# Reading a minibinder's interface with a prolyl isomerase

We begin with a 67-residue minibinder, built from strands and a helix, that has no reliably predicted way of sitting on its target, a peptidyl-prolyl cis-trans isomerase from Basidiomycota. Every structure and every change in binding described here is computed rather than measured.

Target sequence: MATPSDQPNCFFEVNIGKEKAGKIVIKLYDEVVPKTAANFRALCTGKKVDGETLPKDFGYQGTSFHRVIPGFMIQGGDFERGDGTGGQSIYGSKFDDENFKRKHDKPGLLSSANAGPNTNGSQFFITTAEKCEWLDGKHVVFGEVMEGMDVVQAIEKVGSKDGKVPSDKKPVVTKCGTVE

Starting binder: MIKIKQYEEKVYSFEFKTKSGQIVTAYVRLIDGEPSVEYSQVEKKEDHKIVEELREELIELYKKLIN

Here is the predicted structure of the unmutated complex.
């Protein structure tokens, strides 16, 4: 079994509306936030690290980026309700903030969405702003985009100031998992 | 009651409690010269509408704070 530092990157294949937008490859910070990274990876693959298969529809396959704010971030991962009110973790409905060692200091960072302290589930966002320091100490940063920032930016462009996405341009994760 | 905190010259957070009791934080800043409101996850759908109705009020408060 690979060590936490050797764990594979995750990927999303994304359509924007009916058009293929491409692939996003994501590195997870396993050495810094192993619990948070393991949750995300399992939701990408449908399996926990111990090989246990997650329930059907428990994960990122088929989910959308339901809240997209140009100049800030793209947000997704609500496999439960698809509108930002839902999602769960592999540890239960919510889990604690693991730590805040990584900061929101560049675009392309993967961070955990939440409803206040210690409410991490499955929802996440990918930053597109140069930095988001007001989020430091409040949202756990657990990864970064390695490939496909052009896809992230294509998703970003379909959003709006209020975060809404037109239904005919909804970005959808059509396939996800780990990179071989 | 809305609690207000400044993070940098033109970035403010507004913390408030919804009718269902959830504490929501809204961050307001300028994106391309326009106020943009980003708020924390809302757990109940009925609270989502209330937060959206507050958006205009938060923008007006923000404009006064940065003036």
């Amino acid at each position: 079994m690979a060590t936490p530092s050797d764990q594979p990157n995750c990927f999303f294949e994304v359509n924007i509306g009916k058009e293929k937008a491409g692939k996003i490859v994501i590195k997870l910070y396993d050495e810094v936030v192993p619990k948070t990274a393991a949750n995300f990876r399992a939701l990408c693959t449908g399996k926990k690290v111990d090989g246990e298969t997650l329930p059907k529809d428990f994960g990122y396959q088929g989910t959308s980026f339901h809240r997209v704010i140009p100049g800030f971030m793209i947000q997704g991962g609500d496999f439960e309700r698809g509108d930002g009110t839902g999602g769960q973790s592999i540890y239960g409905s919510k889990f604690d903030d693991e730590n805040f060692k990584r900061k929101h200091d560049k675009p392309g960072l993967l961070s955990s969405a939440n409803a206040g302290p210690n409410t991490n589930g499955s929802q996440f966002f990918i930053t597109t702003a140069e930095k988001c320091e007001w989020l430091d100490g409040k949202h756990v940063v657990f990864g970064e985009v390695m490939e496909g920032m052009d896809v992230v930016q294509a998703i970003e462009k379909v959003g709006s100031k209020d975060g809404k996405v037109p239904s005919d341009k909804k970005p959808v994760v059509t396939k996800c998992g780990t990179v071989e | 009651m809305i609690k207000i905190k400044q993070y940098e010259e033109k970035v403010y957070s507004f913390e408030f409690k919804t009718k269902s009791g959830q504490i929501v934080t809204a961050y307001v800043r300028l994106i391309d010269g326009e106020p943009s409101v980003e708020y924390s996850q809302v757990e109940k759908k009925e609270d989502h509408k209330i937060v959206e109705e507050l958006r205009e009020e938060l923008i007006e408060l923000y404009k006064k704070l940065i003036n």

Each variant is compared with the template, the best design so far. Substitutions always refer to the binder.

## Tyr7Glu and Arg29Phe

Do Tyr7Glu and Arg29Phe together improve binding? Yes, predicted binding improves greatly, and this variant becomes the template.

The binder now settles into a defined position. Its Glu7, on the first strand, lies against target Trp134 and forms a salt bridge with target Lys138. Its Phe29, on the third strand, rests against target Phe72 and Trp134. An aromatic ring plausibly suits that patch better than arginine does, but we cannot divide the credit between simultaneous substitutions.

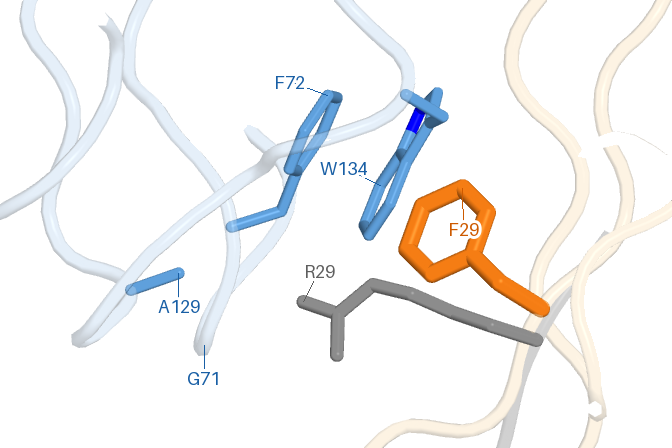
Arg29Phe is shown with the old side chain in gray, the new one in orange, and target Gly71, Phe72, Ala129 and Trp134 in blue. Throughout, dashed lines are the polar contacts of just the one model drawn; some don't hold up in repeat predictions, and the text doesn't count them.

## Glu7Trp and Phe29Asp

Are Glu7Trp and Phe29Asp likely to strengthen binding? No, they are predicted to weaken it severely, so we keep the template.

The binder can no longer be placed with confidence. Tryptophan cannot reproduce the salt bridge to target Lys138, and aspartate would bring a charge to target Phe72 and Trp134. Either could be responsible.

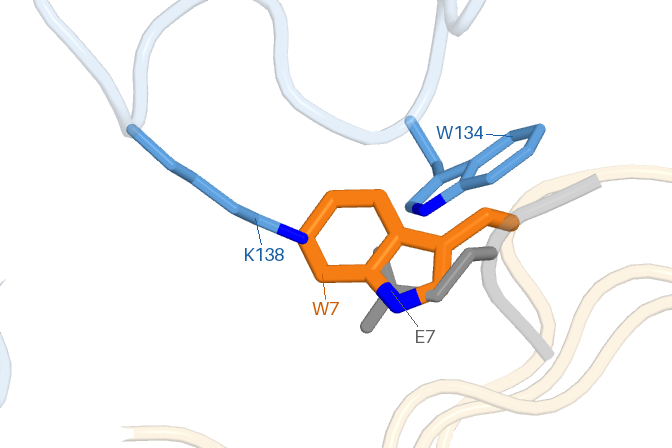
Glu7Trp, laid onto the template's pose, appears beside target Trp134 and Lys138.

## Tyr39Trp

How should we characterise the effect of Tyr39Trp? It is unfavourable: modelled binding suffers, and the substitution is dropped.

Either residue at this fourth-strand position hydrogen bonds to target Arg67 through its backbone. Elsewhere, binder Glu43 gains contact with target Ala115, while binder His48 loses its hydrogen bond to the backbone of target Asp83. These shifts do not clearly explain the decline.

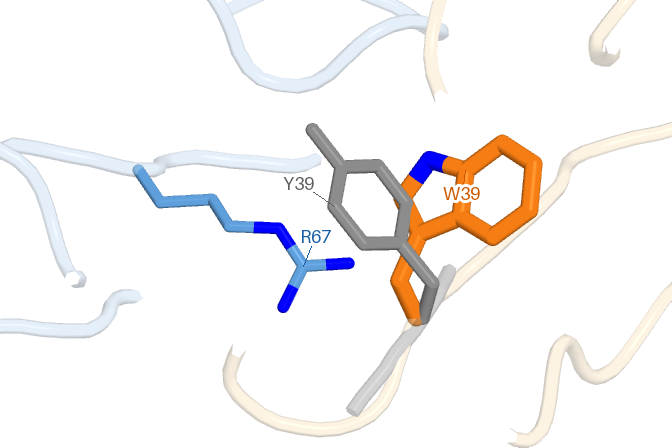
Tyr39Trp is shown with target Arg67.

## Glu52Tyr

Should Glu52Tyr be considered a gain-of-binding variant? No, it is predicted to be about neutral, and the template stands.

In the binder's helix, Glu52 sits near another negative charge, target Asp162. Tyrosine removes that pairing, hydrogen bonds to the aspartate's backbone and lies against target Asp162 and Lys164. Binder Tyr39 also gains packing against target Arg67. Notice that added contacts need not make a better design.

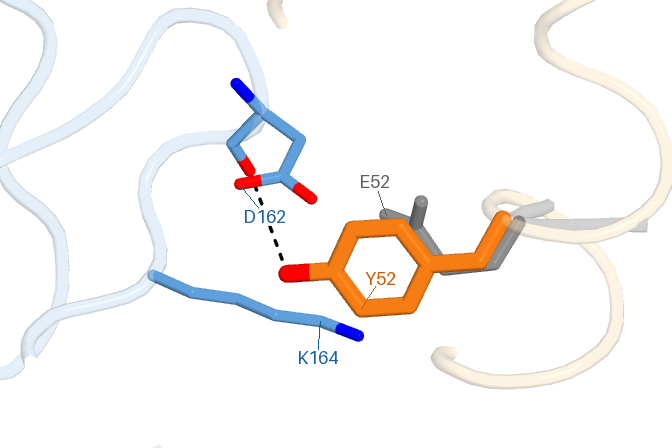
Glu52Tyr appears beside target Asp162 and Lys164.

## Glu7Asn and Tyr27Phe

Do Glu7Asn and Tyr27Phe leave binding unchanged? No, computed binding falls sharply, and the pair is set aside.

Binder Asn7 loses the salt bridge to target Lys138 and only grazes target Trp134. On the third strand, binder Phe27 keeps tyrosine's contact with that tryptophan and adds target Leu135 and Lys138. A salt bridge between binder Glu43 and target Lys94 also disappears. The losses at position 7 look the likelier cause, though this variant alone cannot establish that.

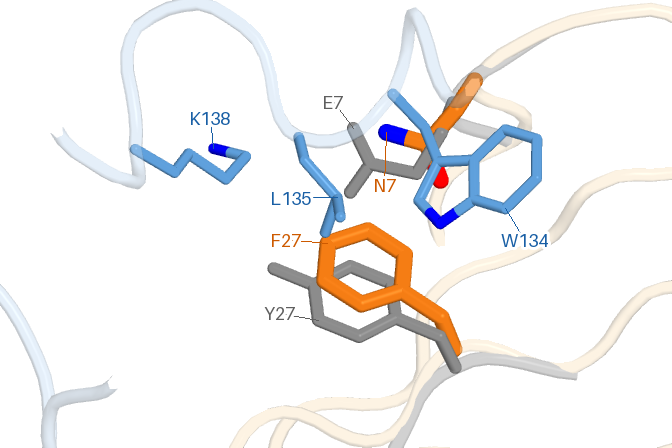
Tyr27Phe and Glu7Asn are shown with target Trp134, Leu135 and Lys138.

## Ser36Pro

Which is expected to bind more tightly, the Ser36Pro variant or the template? The template is, and we keep it.

Binder Ser36, on the fourth strand, hydrogen bonds to the backbone of target Lys161. Proline trades that bond for packing against target Ile69 and Lys161. Further along, binder Gln41 and Glu43 gain contacts with target Gly86 and Ala115, while the links to target Lys94 and Asp83 are lost. Proline donates no hydrogen bond and fits strands poorly, so it may disturb this whole stretch.

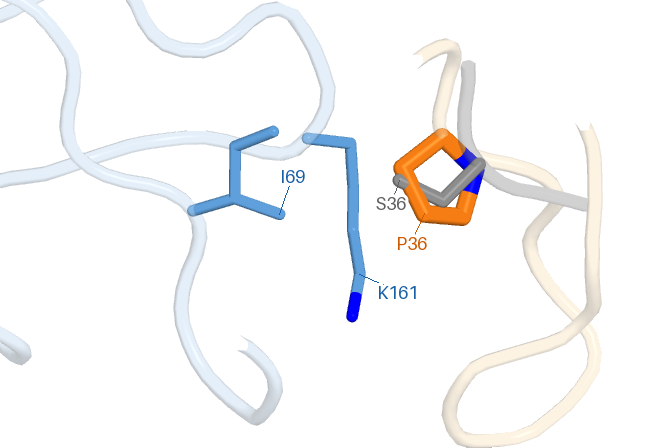
Ser36Pro appears with target Ile69 and Lys161.

## Gln41Glu

Does Gln41Glu improve binding? No, it makes predicted binding much worse and is discarded.

Binder Gln41 sits in a loop against target Asn114 and Ala115, sharing a backbone-to-backbone hydrogen bond with the asparagine. Glutamate keeps all this, adds a bond to that residue's backbone and reaches target Ala113 and Gln123, while binder Glu43 loses its salt bridge to target Lys94. A reasonable inference is that pulling a negative charge out of water into this snug site costs more than the new contacts repay.

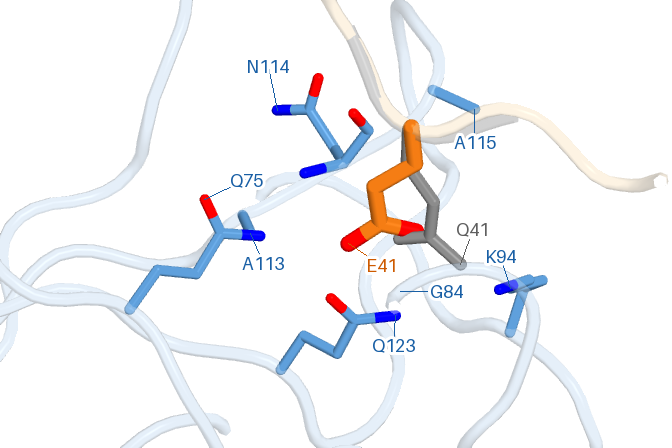
Gln41Glu is shown among target Gln75, Gly84, Lys94, Ala113, Asn114, Ala115 and Gln123.

## Phe29Ile

Is Phe29Ile likely to strengthen binding? No, the prediction is a large loss, so phenylalanine stays.

Both side chains touch target Phe72 and Trp134, so the contact partners alone do not explain it. Perhaps a flat ring fits between these aromatic residues in a way that branched isoleucine cannot, hydrophobic though it is.

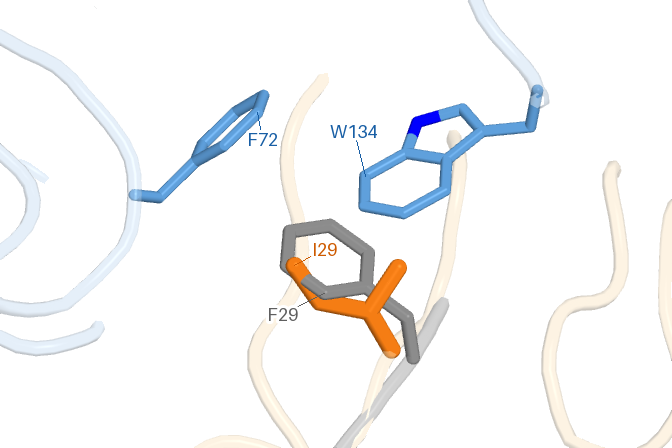
Phe29Ile appears beside target Phe72 and Trp134.

## Glu34Asp

What effect does Glu34Asp have? It is neutral: modelled binding is essentially unaltered, and we retain glutamate.

At this fourth-strand position, either acid lies against target Lys161 and forms a salt bridge with it. The long, flexible lysine can presumably accommodate a shorter partner.

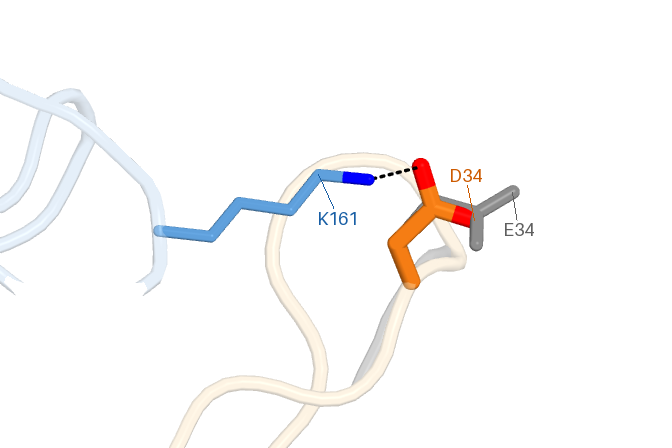
Glu34Asp is shown with target Lys161.

## Lys44Arg

Should Lys44Arg count as a gain in binding? No, predicted binding stays about level, and the template is unchanged.

Lysine and arginine alike only brush target Thr85 from this binder loop. With the charge preserved and so little contact, there is probably little for the target to distinguish.

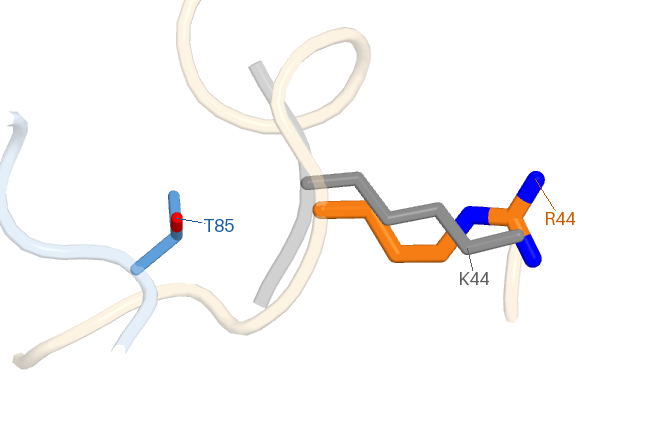
Lys44Arg appears near target Thr85.

## Glu34Gln and Tyr39Asp

Do Glu34Gln and Tyr39Asp leave binding unchanged? No, computed binding drops steeply, and neither is carried forward.

Binder Gln34 loses the salt bridge to target Lys161 and finds no lasting partner. Binder Asp39 exchanges the backbone hydrogen bond to target Arg67 for a salt bridge, but binder Arg55 now brings its positive charge near that same arginine. Elsewhere, binder Lys5 is no longer close to target Lys138, binder Glu43 meets target Ala115, and binder His48 lets go of target Asp83. With so much changing, we cannot blame either substitution alone.

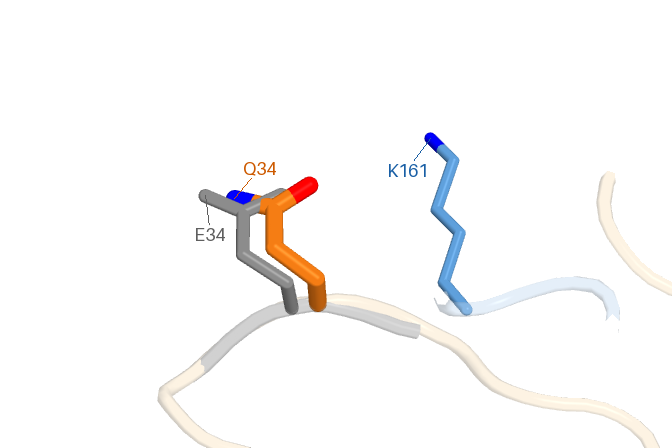
Glu34Gln is shown beside target Lys161.

## Tyr27Phe

Which is predicted to bind more tightly, the template or a variant with Tyr27Phe alone? Neither; they look equivalent, and tyrosine stays.

Phenylalanine again keeps the contact with target Trp134 and adds target Leu135 and Lys138, so the hydroxyl appears dispensable. Now think back to its pairing with Glu7Asn: this result points to the asparagine as the source of that large loss.

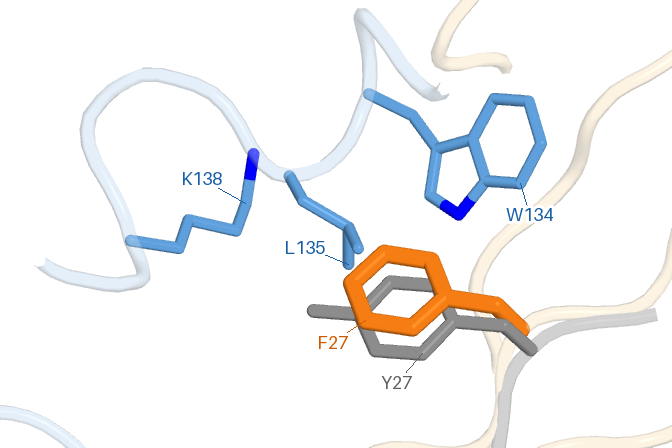
Tyr27Phe appears with target Trp134, Leu135 and Lys138.

## Glu8His

Does Glu8His improve binding? No, it is roughly neutral in the prediction and is not adopted.

On the first strand, binder Glu8 lies near the similarly charged target Glu133, and histidine replaces that pairing with a hydrogen bond. The contacts do not explain why this brings no benefit, although water may already screen the repulsion.

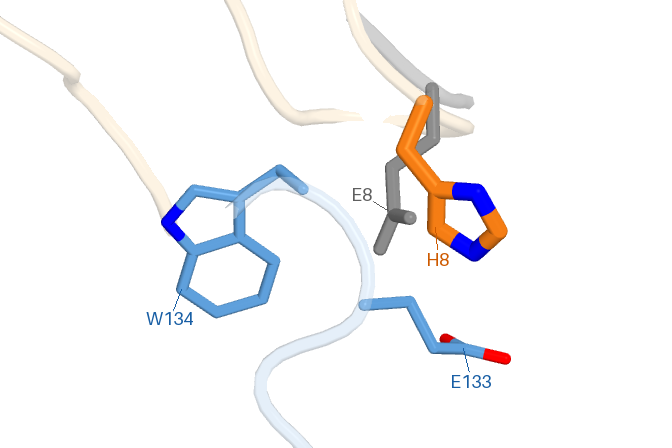
Glu8His is shown with target Glu133 and Trp134.

## Gln41Val

Is Gln41Val likely to strengthen binding? No, it is expected to be about neutral, so we keep glutamine.

Valine preserves the backbone bond to target Asn114 and the packing against target Asn114 and Ala115, adding target Ala113. Binder Tyr39 and Glu43 gain packing against target Arg67 and Ala115, while binder His48 loses its bond to target Asp83. Since valine is tolerated despite its different shape, glutamate's trouble here was probably its charge.

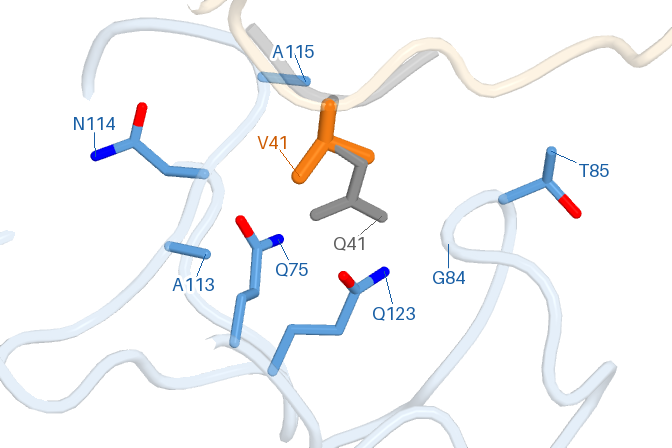
Gln41Val appears among target Gln75, Gly84, Thr85, Ala113, Asn114, Ala115 and Gln123.

## His48Leu

How should we characterise His48Leu? It is favourable: predicted binding improves, and this variant becomes the template.

In the binder's helix, His48 hydrogen bonds to the backbone of target Asp83, whereas leucine only skims target Asp83 and Thr85. However, binder Gln41 gains a hydrogen bond to the backbone of target Gly86, and binder Glu43 settles against target Ala115. Leucine may let the neighbouring loop sit better. Those same gains accompany Ser36Pro, though, so they cannot be the whole explanation.

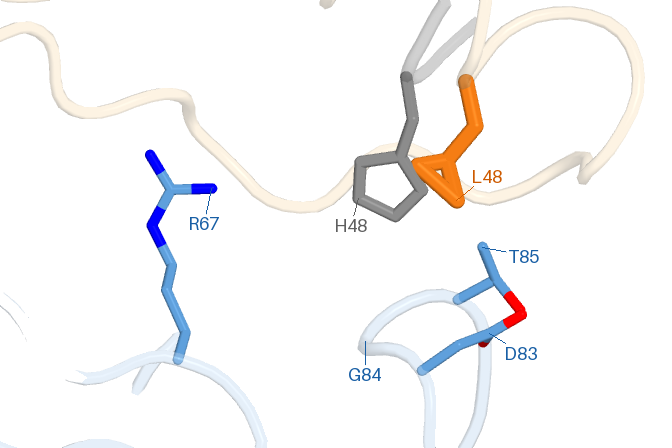
His48Leu is shown with target Arg67, Asp83, Gly84 and Thr85.

## Glu38Ala

Should Glu38Ala be considered a gain-of-binding variant? Yes, it gains modelled binding, and we carry it forward.

Binder Glu38, on the fourth strand, forms a salt bridge with target Arg67 and lies against target Phe72. Alanine gives up the bridge and keeps the contact with the ring. Holding a carboxylate beside a hydrophobic surface may cost more than the salt bridge returns.

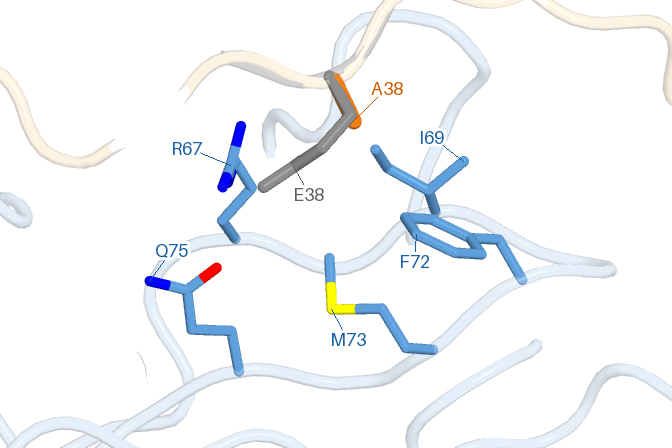
Glu38Ala appears with target Arg67, Ile69, Phe72, Met73 and Gln75.

## What this target asks of a binder

The best design carries Tyr7Glu, Arg29Phe, Glu38Ala and His48Leu. It is predicted to bind far better than the starting design, with a confidently modelled interface.

Final binder: MIKIKQEEEKVYSFEFKTKSGQIVTAYVFLIDGEPSVAYSQVEKKEDLKIVEELREELIELYKKLIN

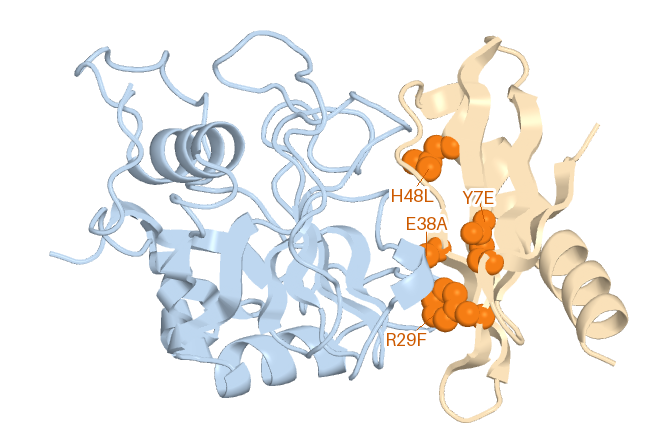
The final complex shows the target in pale blue and the binder in pale orange, with side chains that differ from the start as orange spheres.

The predictions favour an interface built around target Phe72 and Trp134. Binder position 29 does best with phenylalanine against both, while position 27 accepts tyrosine or phenylalanine. Nearby, binder position 7 favours glutamate, paired with target Lys138.

Along the binder's fourth strand, the predictions accept either acid at 34, facing target Lys161, and prefer serine at 36, a small nonpolar alanine at 38 and tyrosine at 39. Binder position 41, held by its backbone to target Asn114, suits an uncharged glutamine or valine, and position 48 prefers leucine to histidine. The substitutions tried at binder positions 8, 44 and 52 make little difference.

The choices to avoid in the binder are isoleucine at 29, proline at 36, tryptophan at 39, glutamate at 38 or 41, and probably any loss of the acid at 7. Overall, the predictions favour acids facing target Lys138 and Lys161, nonpolar side chains against target Phe72, and an uncharged residue beside target Asn114.